# Mutating a minibinder against phosphoribosyltransferase

Target phosphoribosyltransferase: MSAVPDLAPPPYRIALPTGRLTIRVDHSRWPLEALCDFAARENPKRGYLVVSRVLGRHLPARPSVMRRSVRDLASAIPVDLPGPVLVIGLAETAVCLGQTLHEEWQRQTGREDAGFIHSTRQRVDAPLLCRFEEPHSHASAHLIYRPQFDALACPRSLVIVDDEISTGTTVRNLAAALIAEWPQVERVVVATLTDWTAGTKRWTVMPRPTEVVSLLRGQLDWTPATDHQVDPGFEARAGSLGTMPTHVNHGRLGRSDSPDTLPVEPLPDGTDPLRIIGTGEFTYLPFRLAERLEAEGRDVVVQATSRSPARIGGAMATKLCFGDNYDTGVANYLYNADAADGRRNWICHETPIASVDPALISALDATILGWR

Starting minibinder: SSSEDNPGDSPELKRARKVVYQLADLKEKLLQVIYAGKPDSEEAKALRKEIQEKVDELEELHEIMRR

In silico complex, binder last:
């Protein structure tokens, strides 16, 4: 193109009480500001958190914006992957993202040989495929169960979905574990909203040819504050695994379809603006409910509970703390659910009817909607 | 949140909280411009500049509080 070097755009600078971020965008289909914001984290190794604006977890997201981000991401996935294709969403943040990506990729390609499964922290009485750990974390192991469908028993391609990729180590370890179980896998795709890996070396050591697709690729430079102290009350703790029955399968045991079921309770009447809140790993069906309501003209945002402790500041304006509805003993949080915005709150869950902490219900004056 | 209501907070901490609220407002305005299909408009550029000015102020406040 031009023989004259282009001027590099100025970096984005982010000030956090724990330090400074400098961000350089290498390539993007979406502006950085539309994809994410940043918060301070209570982790001595990394004092920041990348907070998605499209995922619908920590920050509210419109369902149509989340859908559009997934449509654009799906369009970057090769159409000619050898089948069967298994899309794998990493819990918790990539359960809805991965499941929606599977749905959208099938719609765009017309393929009928793809399925979806998500990782989980829940024990289920079903055959386990693999167990993997996140590096440098005290968090409990991730579990992936064997997909319950014969068509997905021997995938030839994997699409591994995570909301952001920083080092790529978790994805590499997961791919190695999966390929040990499925040596016939020929191709791996890593699909993410934001790719911060800074280079291709990490992908050349993957056990199979691997392509990374994203909406934004860039570099994060972190400068911690010299006197930064970890808040002792916010230490991350390794959680115990929960337990879920085998018949509750919204993606944990694999699906070839795109389920769109409703909660068992009747939906409240009304036209007030809504906040629809997924819980833990249960985020896809709440998102589908929110999409339906938005398509009918309702003013809807989606959010979800989180296990990630973060400081107030940056992207986190408010925080509620409560007990986990999977009965694991792990503290849960809901960020940015501010009653001042006038939204009615619907908490959506896949757990027993009385599992949602009454403190959360009371704080939000919430309606509780359960799925079988 | 209750942690922001401490009456013994320094003037710098109180100012930093105000700047955080101002940043949130500016970021929301920028998002509206982006979603209107104008991410590279003069309005978006002006908002990005104003955001970076507030980031500079916040960083200075954090440095003072770190002494």
């Amino acid at each position: 193109m031009s023989a004259v070097p282009d001027l590099a755009p100025p970096p984005y600078r982010i000030a956090l009480p724990t330090g400074r971020l400098t961000i350089r965008v290498d390539h993007s289909r979406w502006p950085l500001e539309a994809l994410c914001d940043f918060a301070a984290r209570e982790n001595p190794k990394r004092g920041y958190l990348v907070v998605s604006r499209v995922l619908g977890r920590h920050l509210p997201a419109r369902p149509s914006v989340m859908r559009r981000s997934v449509r654009d991401l799906a369009s970057a996935i090769p159409v000619d992957l050898p089948g069967p294709v298994l899309v794998i969403g990493l819990a918790e943040t990539a359960v809805c993202l991965g499941q929606t990506l599977h749905e959208e990729w099938q719609r765009q390609t017309g393929r009928e040989d793809a399925g979806f499964i998500h990782s989980t922290r829940q024990r289920v009485d079903a055959p386990l495929l693999c167990r993997f750990e996140e590096p440098h974390s005290h968090a409990s192991a991730h579990l992936i169960y064997r997909p319950q469908f014969d068509a997905l028993a021997c995938p030839r391609s994997l699409v591994i979905v995570d909301d952001e990729i920083s080092t790529g180590t978790t994805v590499r370890n997961l791919a190695a574990a999966l390929i040990a179980e499925w040596p016939q896998v020929e191709r791996v795709v890593v699909a993410t909203l934001t790719d911060w890996t800074a280079g291709t070396k990490r992908w050349t050591v993957m056990p199979r040819p691997t392509e990374v697709v994203s909406l934004l690729r860039g570099q994060l430079d972190w400068t911690p504050a010299t006197d930064h102290q970890v808040d002792p009350g916010f230490e991350a703790r390794a959680g115990s695994l929960g337990t879920m029955p085998t018949h509750v399968n919204h993606g944990r045991l694999g699906r070839s379809d795109s389920p769109d079921t409703l909660p068992v309770e009747p939906l409240p009447d009304g036209t007030d603006p809504l906040r629809i809140i997924g819980t833990g790993e249960f985020t896809y069906l709440p998102f589908r409910l929110a999409e339906r309501l938005e398509a009918e003209g309702r003013d809807v945002v989606v959010q979800a509970t989180s296990r990630s402790p973060a400081r107030i500041g940056g992207a986190m304006a408010t925080k509620l703390c409560f007990g986990d509805n999977y009965d694991t003993g792990v503290a849960n949080y809901l960020y940015n659910a501010d009653a001042a915005d006038g939204r009615r709150n619907w908490i959506c869950h896949e757990t027993p009817i009385a599992s949602v902490d009454p403190a959360l219900i009371s704080a939000l004056d919430a309606t509780i909607l359960g799925w079988r | 949140s209750s942690s922001e209501d401490n009456p013994g907070d320094s003037p710098e901490l109180k100012r930093a909280r105000k700047v955080v609220y101002q940043l949130a407002d500016l970021k929301e305005k920028l998002l509206q411009v982006i979603y209107a299909g104008k991410p590279d408009s003069e309005e978006a550029k002006a908002l990005r500049k104003e955001i970076q000015e507030k980031v500079d102020e916040l960083e200075e406040l954090h440095e003072i509080m770190r002494r």

All structures and binding outcomes described here are computed predictions rather than experimental measurements.

## Design 1: D56Q and R66V

Following D56Q and R66V, the complex is predicted to be less stable. In the starting binder's second helix, Asp56 forms a salt bridge with target Arg13, while Arg66 hydrogen-bonds to the backbone of target Leu16 and Pro17 and rests against Ala225. Glutamine lacks the charge for the bridge, and valine's side chain cannot donate hydrogen bonds. Either could explain the loss, but the variant cannot be placed reliably on the target. The starting design is kept.

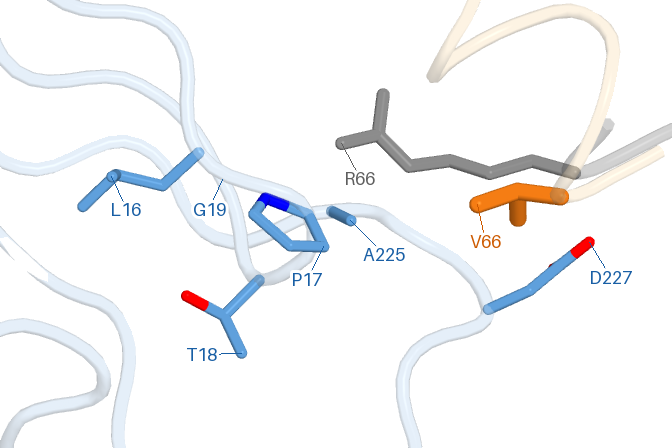
R66V near target Leu16, Pro17 and Ala225, with the old side chain gray, the new one orange and target residues blue. Each close-up shows one of several predicted models, with close polar atoms joined by dashes; the description keeps to bonds found in a majority of the models.

## Design 2: L30T and V55L

With L30T and V55L present, the binder's hold is expected to loosen greatly. Leu30, in the first helix, lies against target Glu33, and Val55, in the second, against target Arg13 and Ile14. Threonine may be too short and polar, or leucine too bulky, though the new arrangement is too uncertain to tell. Neither is kept.

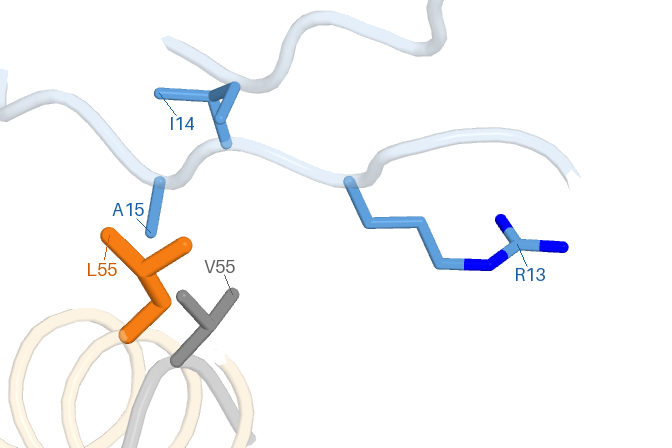
V55L beside target Arg13, Ile14 and Ala15.

## Design 3: H62I and R66V

The computed affinity of the H62I and R66V variant falls far below that of the starting design. His62, in the second helix, covers target Ala15, Leu16 and Pro17 and hydrogen-bonds to the Leu16 backbone. No dependable structure emerges, but replacing both His62 and Arg66 with aliphatic residues plausibly releases this stretch of the target.

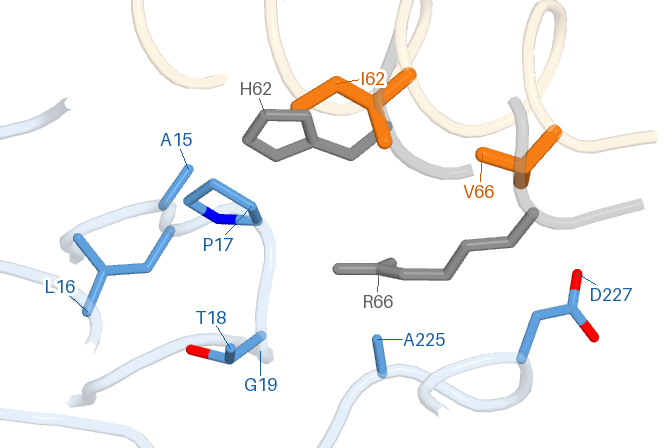
R66V and H62I with target Ala15, Leu16, Pro17 and Ala225.

## Design 4: L23Y and Q52F

For L23Y and Q52F, the predicted verdict is a gain. Position 23, in the first helix, makes no lasting target contact with either side chain. In the second helix, Gln52 hydrogen-bonds to the backbone and side chain of target Arg13, whereas Phe52 only grazes that residue.

Binder Leu58 also loses its packing with target Ala15, Glu59 its packing with target Arg20, and Arg66 its hydrogen bond to target Leu16. These contacts do not explain the improvement. Both mutations are carried forward in the best design so far.

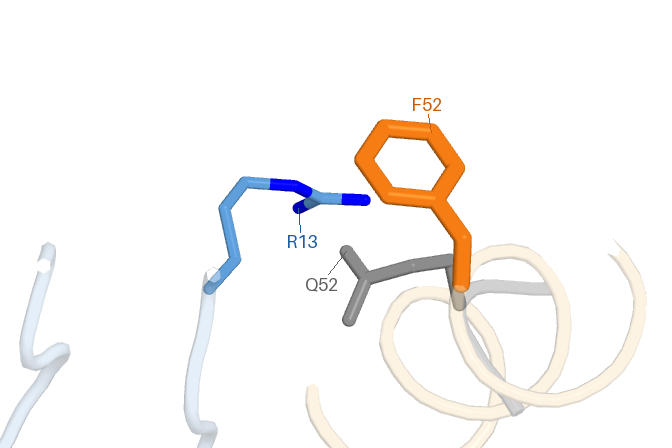
Q52F beside target Arg13.

## Design 5: R48E and V55A

Placed in the best design so far, R48E and V55A appear strongly unfavorable to modelled binding. Arg48, in the second helix, forms a salt bridge with target Glu33, so glutamate probably turns attraction into repulsion. Alanine also offers less surface than Val55 to target Arg13. The variant's position is unresolved, and the pair is dropped.

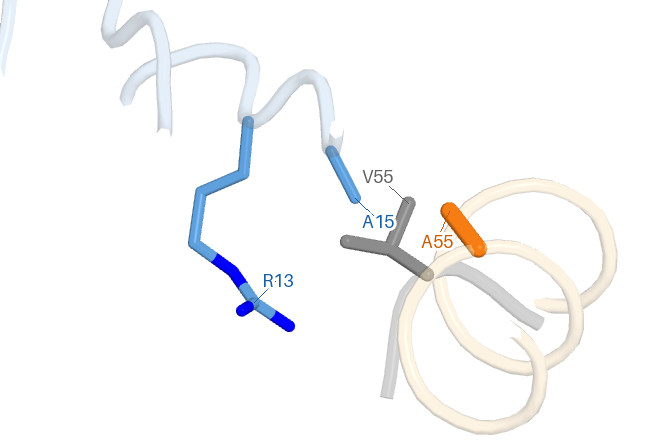
V55A near target Arg13 and Ala15, with the variant superimposed on the earlier design's pose.

## Design 6: F52D and H62V

When F52D and H62V are evaluated for binding, the prediction is unfavorable. Asp52 makes a backbone hydrogen bond with target Arg13, but Val62 keeps none of the histidine's contacts. Binder Leu31 also leaves target Ala34, and Arg66 loses its bond to the target's Pro17 backbone. Valine seems too short for position 62, and the design is set aside.

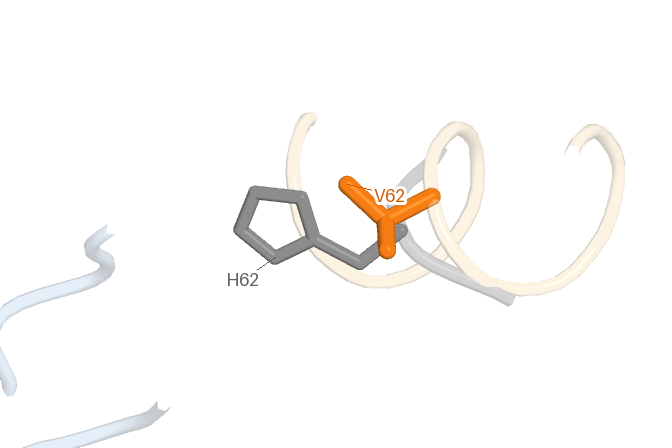
H62V, with the old binder superimposed on the new pose and no target residue near enough to draw.

## Design 7: Y35I and E59F

Following Y35I and E59F, the modelled complex is far less stable. Tyr35, in the first helix, leans on target Val65. Glu59, in the second, bridges target Arg13 and Arg20 and touches Ala15. Phenylalanine cannot balance those positive charges, and isoleucine may not reach Val65, although there is no trustworthy structure to confirm either explanation.

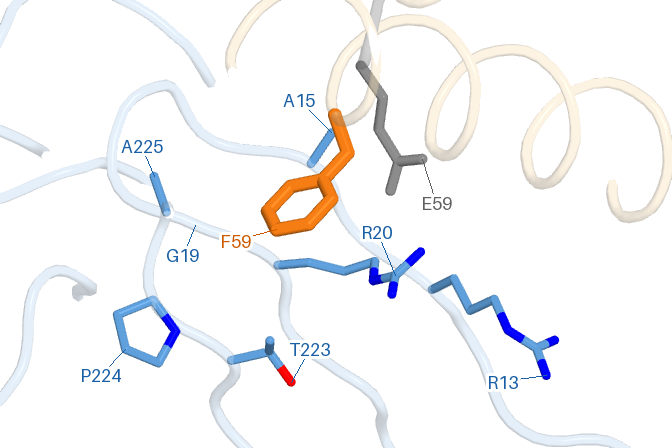
E59F among target Arg13, Ala15 and Arg20.

## Design 8: V55I and H62Q

Provided V55I and H62Q are present, the binder's predicted hold loosens sharply. Isoleucine adds bulk where Val55 meets target Arg13. Glutamine can form hydrogen bonds but lacks the flat ring that His62 lays against target Ala15, Leu16 and Pro17. The new contacts are uncertain, and either change may be responsible.

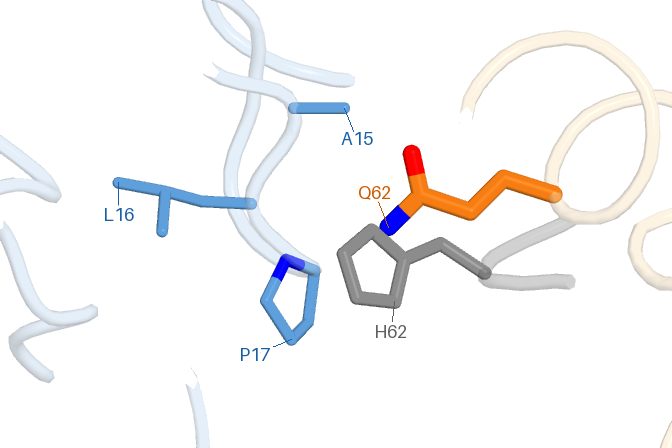
H62Q beside target Ala15, Leu16 and Pro17.

## Design 9: Y21K and H62Y

In silico, the affinity of the Y21K and H62Y variant improves over the best design so far. Position 21, in the first helix, has no persistent target partner before or after. Tyr62 keeps the packing against target Ala15, Leu16 and Pro17 but gives up the histidine's hydrogen bond. This suggests that a ring matters more here than that bond, although Y21K may also contribute. Both mutations are carried forward.

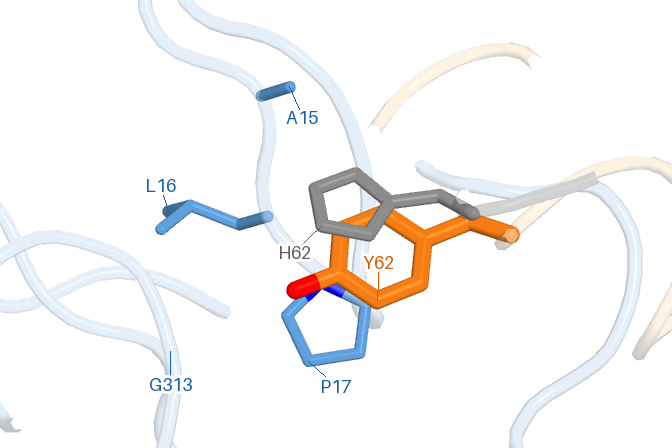
H62Y with target Ala15, Leu16, Pro17 and Gly313.

## Design 10: R48H and D56Y

For R48H and D56Y, the computed verdict is a large loss. Binder Arg48 pairs with target Glu33, and binder Asp56 with target Arg13. Histidine is shorter than arginine and mostly neutral, while tyrosine is bulky and uncharged. Both salt bridges are probably lost, though no clear bound arrangement emerges.

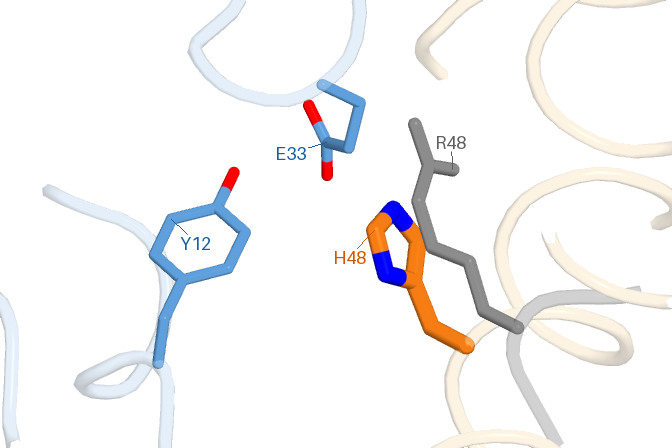
R48H near target Tyr12 and Glu33.

## Design 11: I34W and Y62Q

Introduced into the best design so far, I34W and Y62Q seem highly unfavorable to predicted binding. Ile34, in the first helix, only brushes target Pro31, Glu33 and Ala34, yet tryptophan may be too large for the space. Glutamine again removes the ring facing target Ala15 through Pro17. The result echoes design 8, including the uncertain placement.

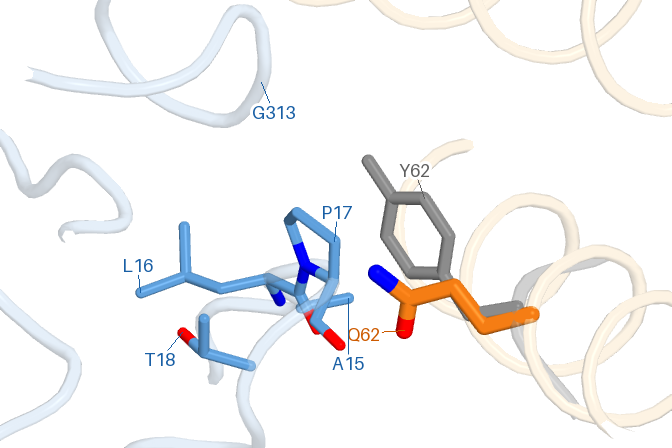
Y62Q near target Ala15, Leu16 and Pro17, with the variant superimposed on the earlier design's pose.

## Design 12: Q22E and V55I

Q22E and V55I are assessed together, and the computed call is unfavorable. Position 22, in the first helix, has no stable target contact in either form, and Ile55 lies against target Arg13 as valine does. The contacts leave the loss unexplained, although every design that replaces Val55 fares worse, hinting at a close fit. Design 9 remains the best so far.

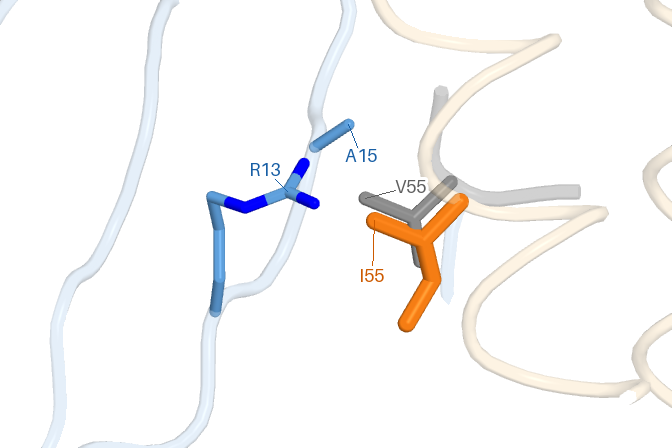
V55I beside target Arg13 and Ala15.

## Design 13: N6S and K45E

Following N6S and K45E, the complex is predicted to be far more stable. Neither position 6, in a loop, nor position 45, in the second helix, steadily contacts the target before or after. New packing appears elsewhere, between binder Val20 and target Ala317 and between binder Tyr23 and target Asp37. An indirect shift in how the first helix sits is plausible, but neither mutation can be singled out. Both are carried forward.

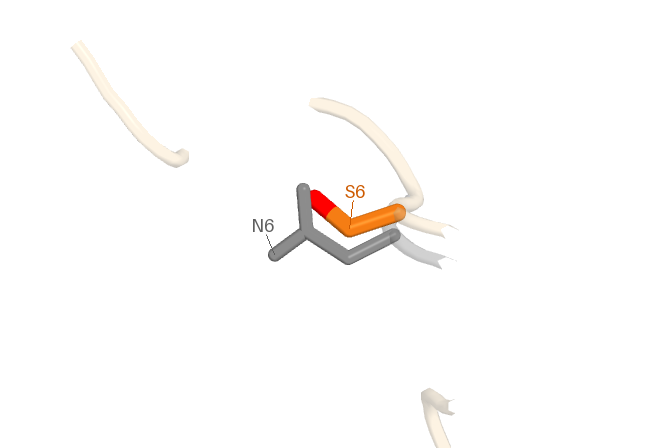
N6S, with no target residue close enough to be shown.

## Design 14: V20M and Y62F

With V20M and Y62F present, the binder's hold is expected to loosen. Val20 sits against target Gly313 and Ala317, whereas the longer methionine finds no settled contact. Binder Ser3 leaves target Ile312 and Thr318, and Tyr23 loses its hydrogen bond to target Asp37, although binder Ile34 gains packing with target Pro31. Phe62 preserves the tyrosine's contacts, making V20M the likelier cause, though the missing hydroxyl could also matter. Neither mutation is kept.

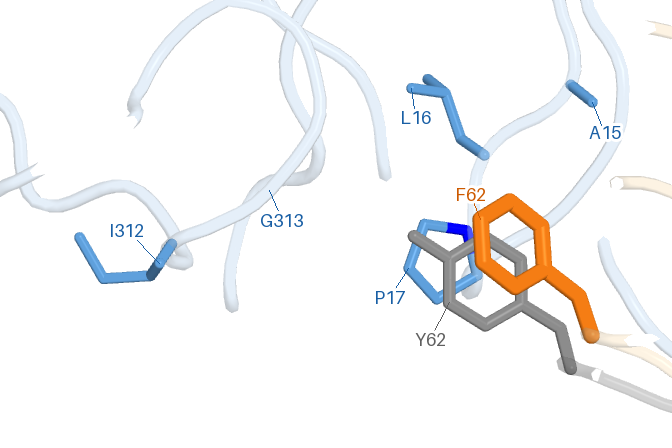
Y62F with target Ala15, Leu16, Pro17, Ile312 and Gly313.

## What the target wants from a binder

Design 13 is the best overall and is predicted to bind far better than the start. It carries N6S, Y21K, L23Y, K45E, Q52F and H62Y.

Final sequence: SSSEDSPGDSPELKRARKVVKQYADLKEKLLQVIYAGKPDSEEAEALRKEIFEKVDELEELYEIMRR

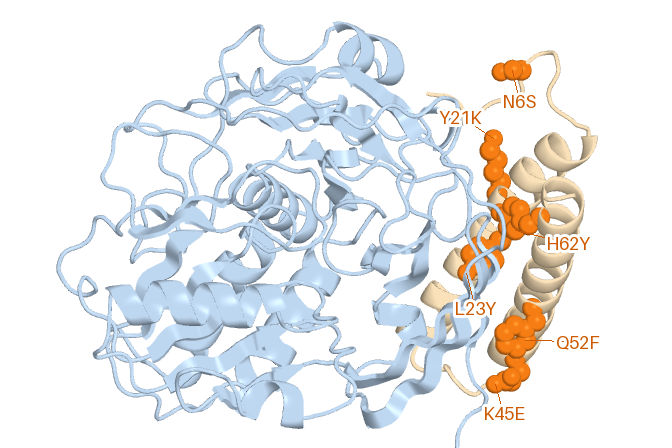
The final complex, with the target pale blue, the binder pale orange and side chains that differ from the start as orange spheres.

Along the binder's second helix, the predictions favor complementary charges: Arg48 for target Glu33, Asp56 for target Arg13, and Glu59 for target Arg13 and Arg20. They also favor a compact valine at 55, a ring at 62 (tyrosine in the best design) over target Ala15 through Pro17, and a long hydrogen-bond donor, Arg66, to reach the backbone there.

On the first helix, the favored design sets the small Val20 against target Gly313 and Ala317, and directs Tyr23 and Lys27 toward target Asp37, although the lysine lies near the like-charged target Arg53. Binder Leu30 and Ile34 supply packing against target Glu33, Leu31 against target Ala34 and Arg53, and Tyr35 against target Val65. In the binder's loop, Ser3 meets target Ile312 and Thr318.

The predictions disfavor designs that remove or reverse the paired charges, resize Val55, lengthen Val20, shorten Arg66 or lose the ring at 62. Because the mutations come in pairs, each of these preferences is an inference. Positions outside the interface also deserve attention, since the largest predicted gain comes from mutations with no steady target contact of their own.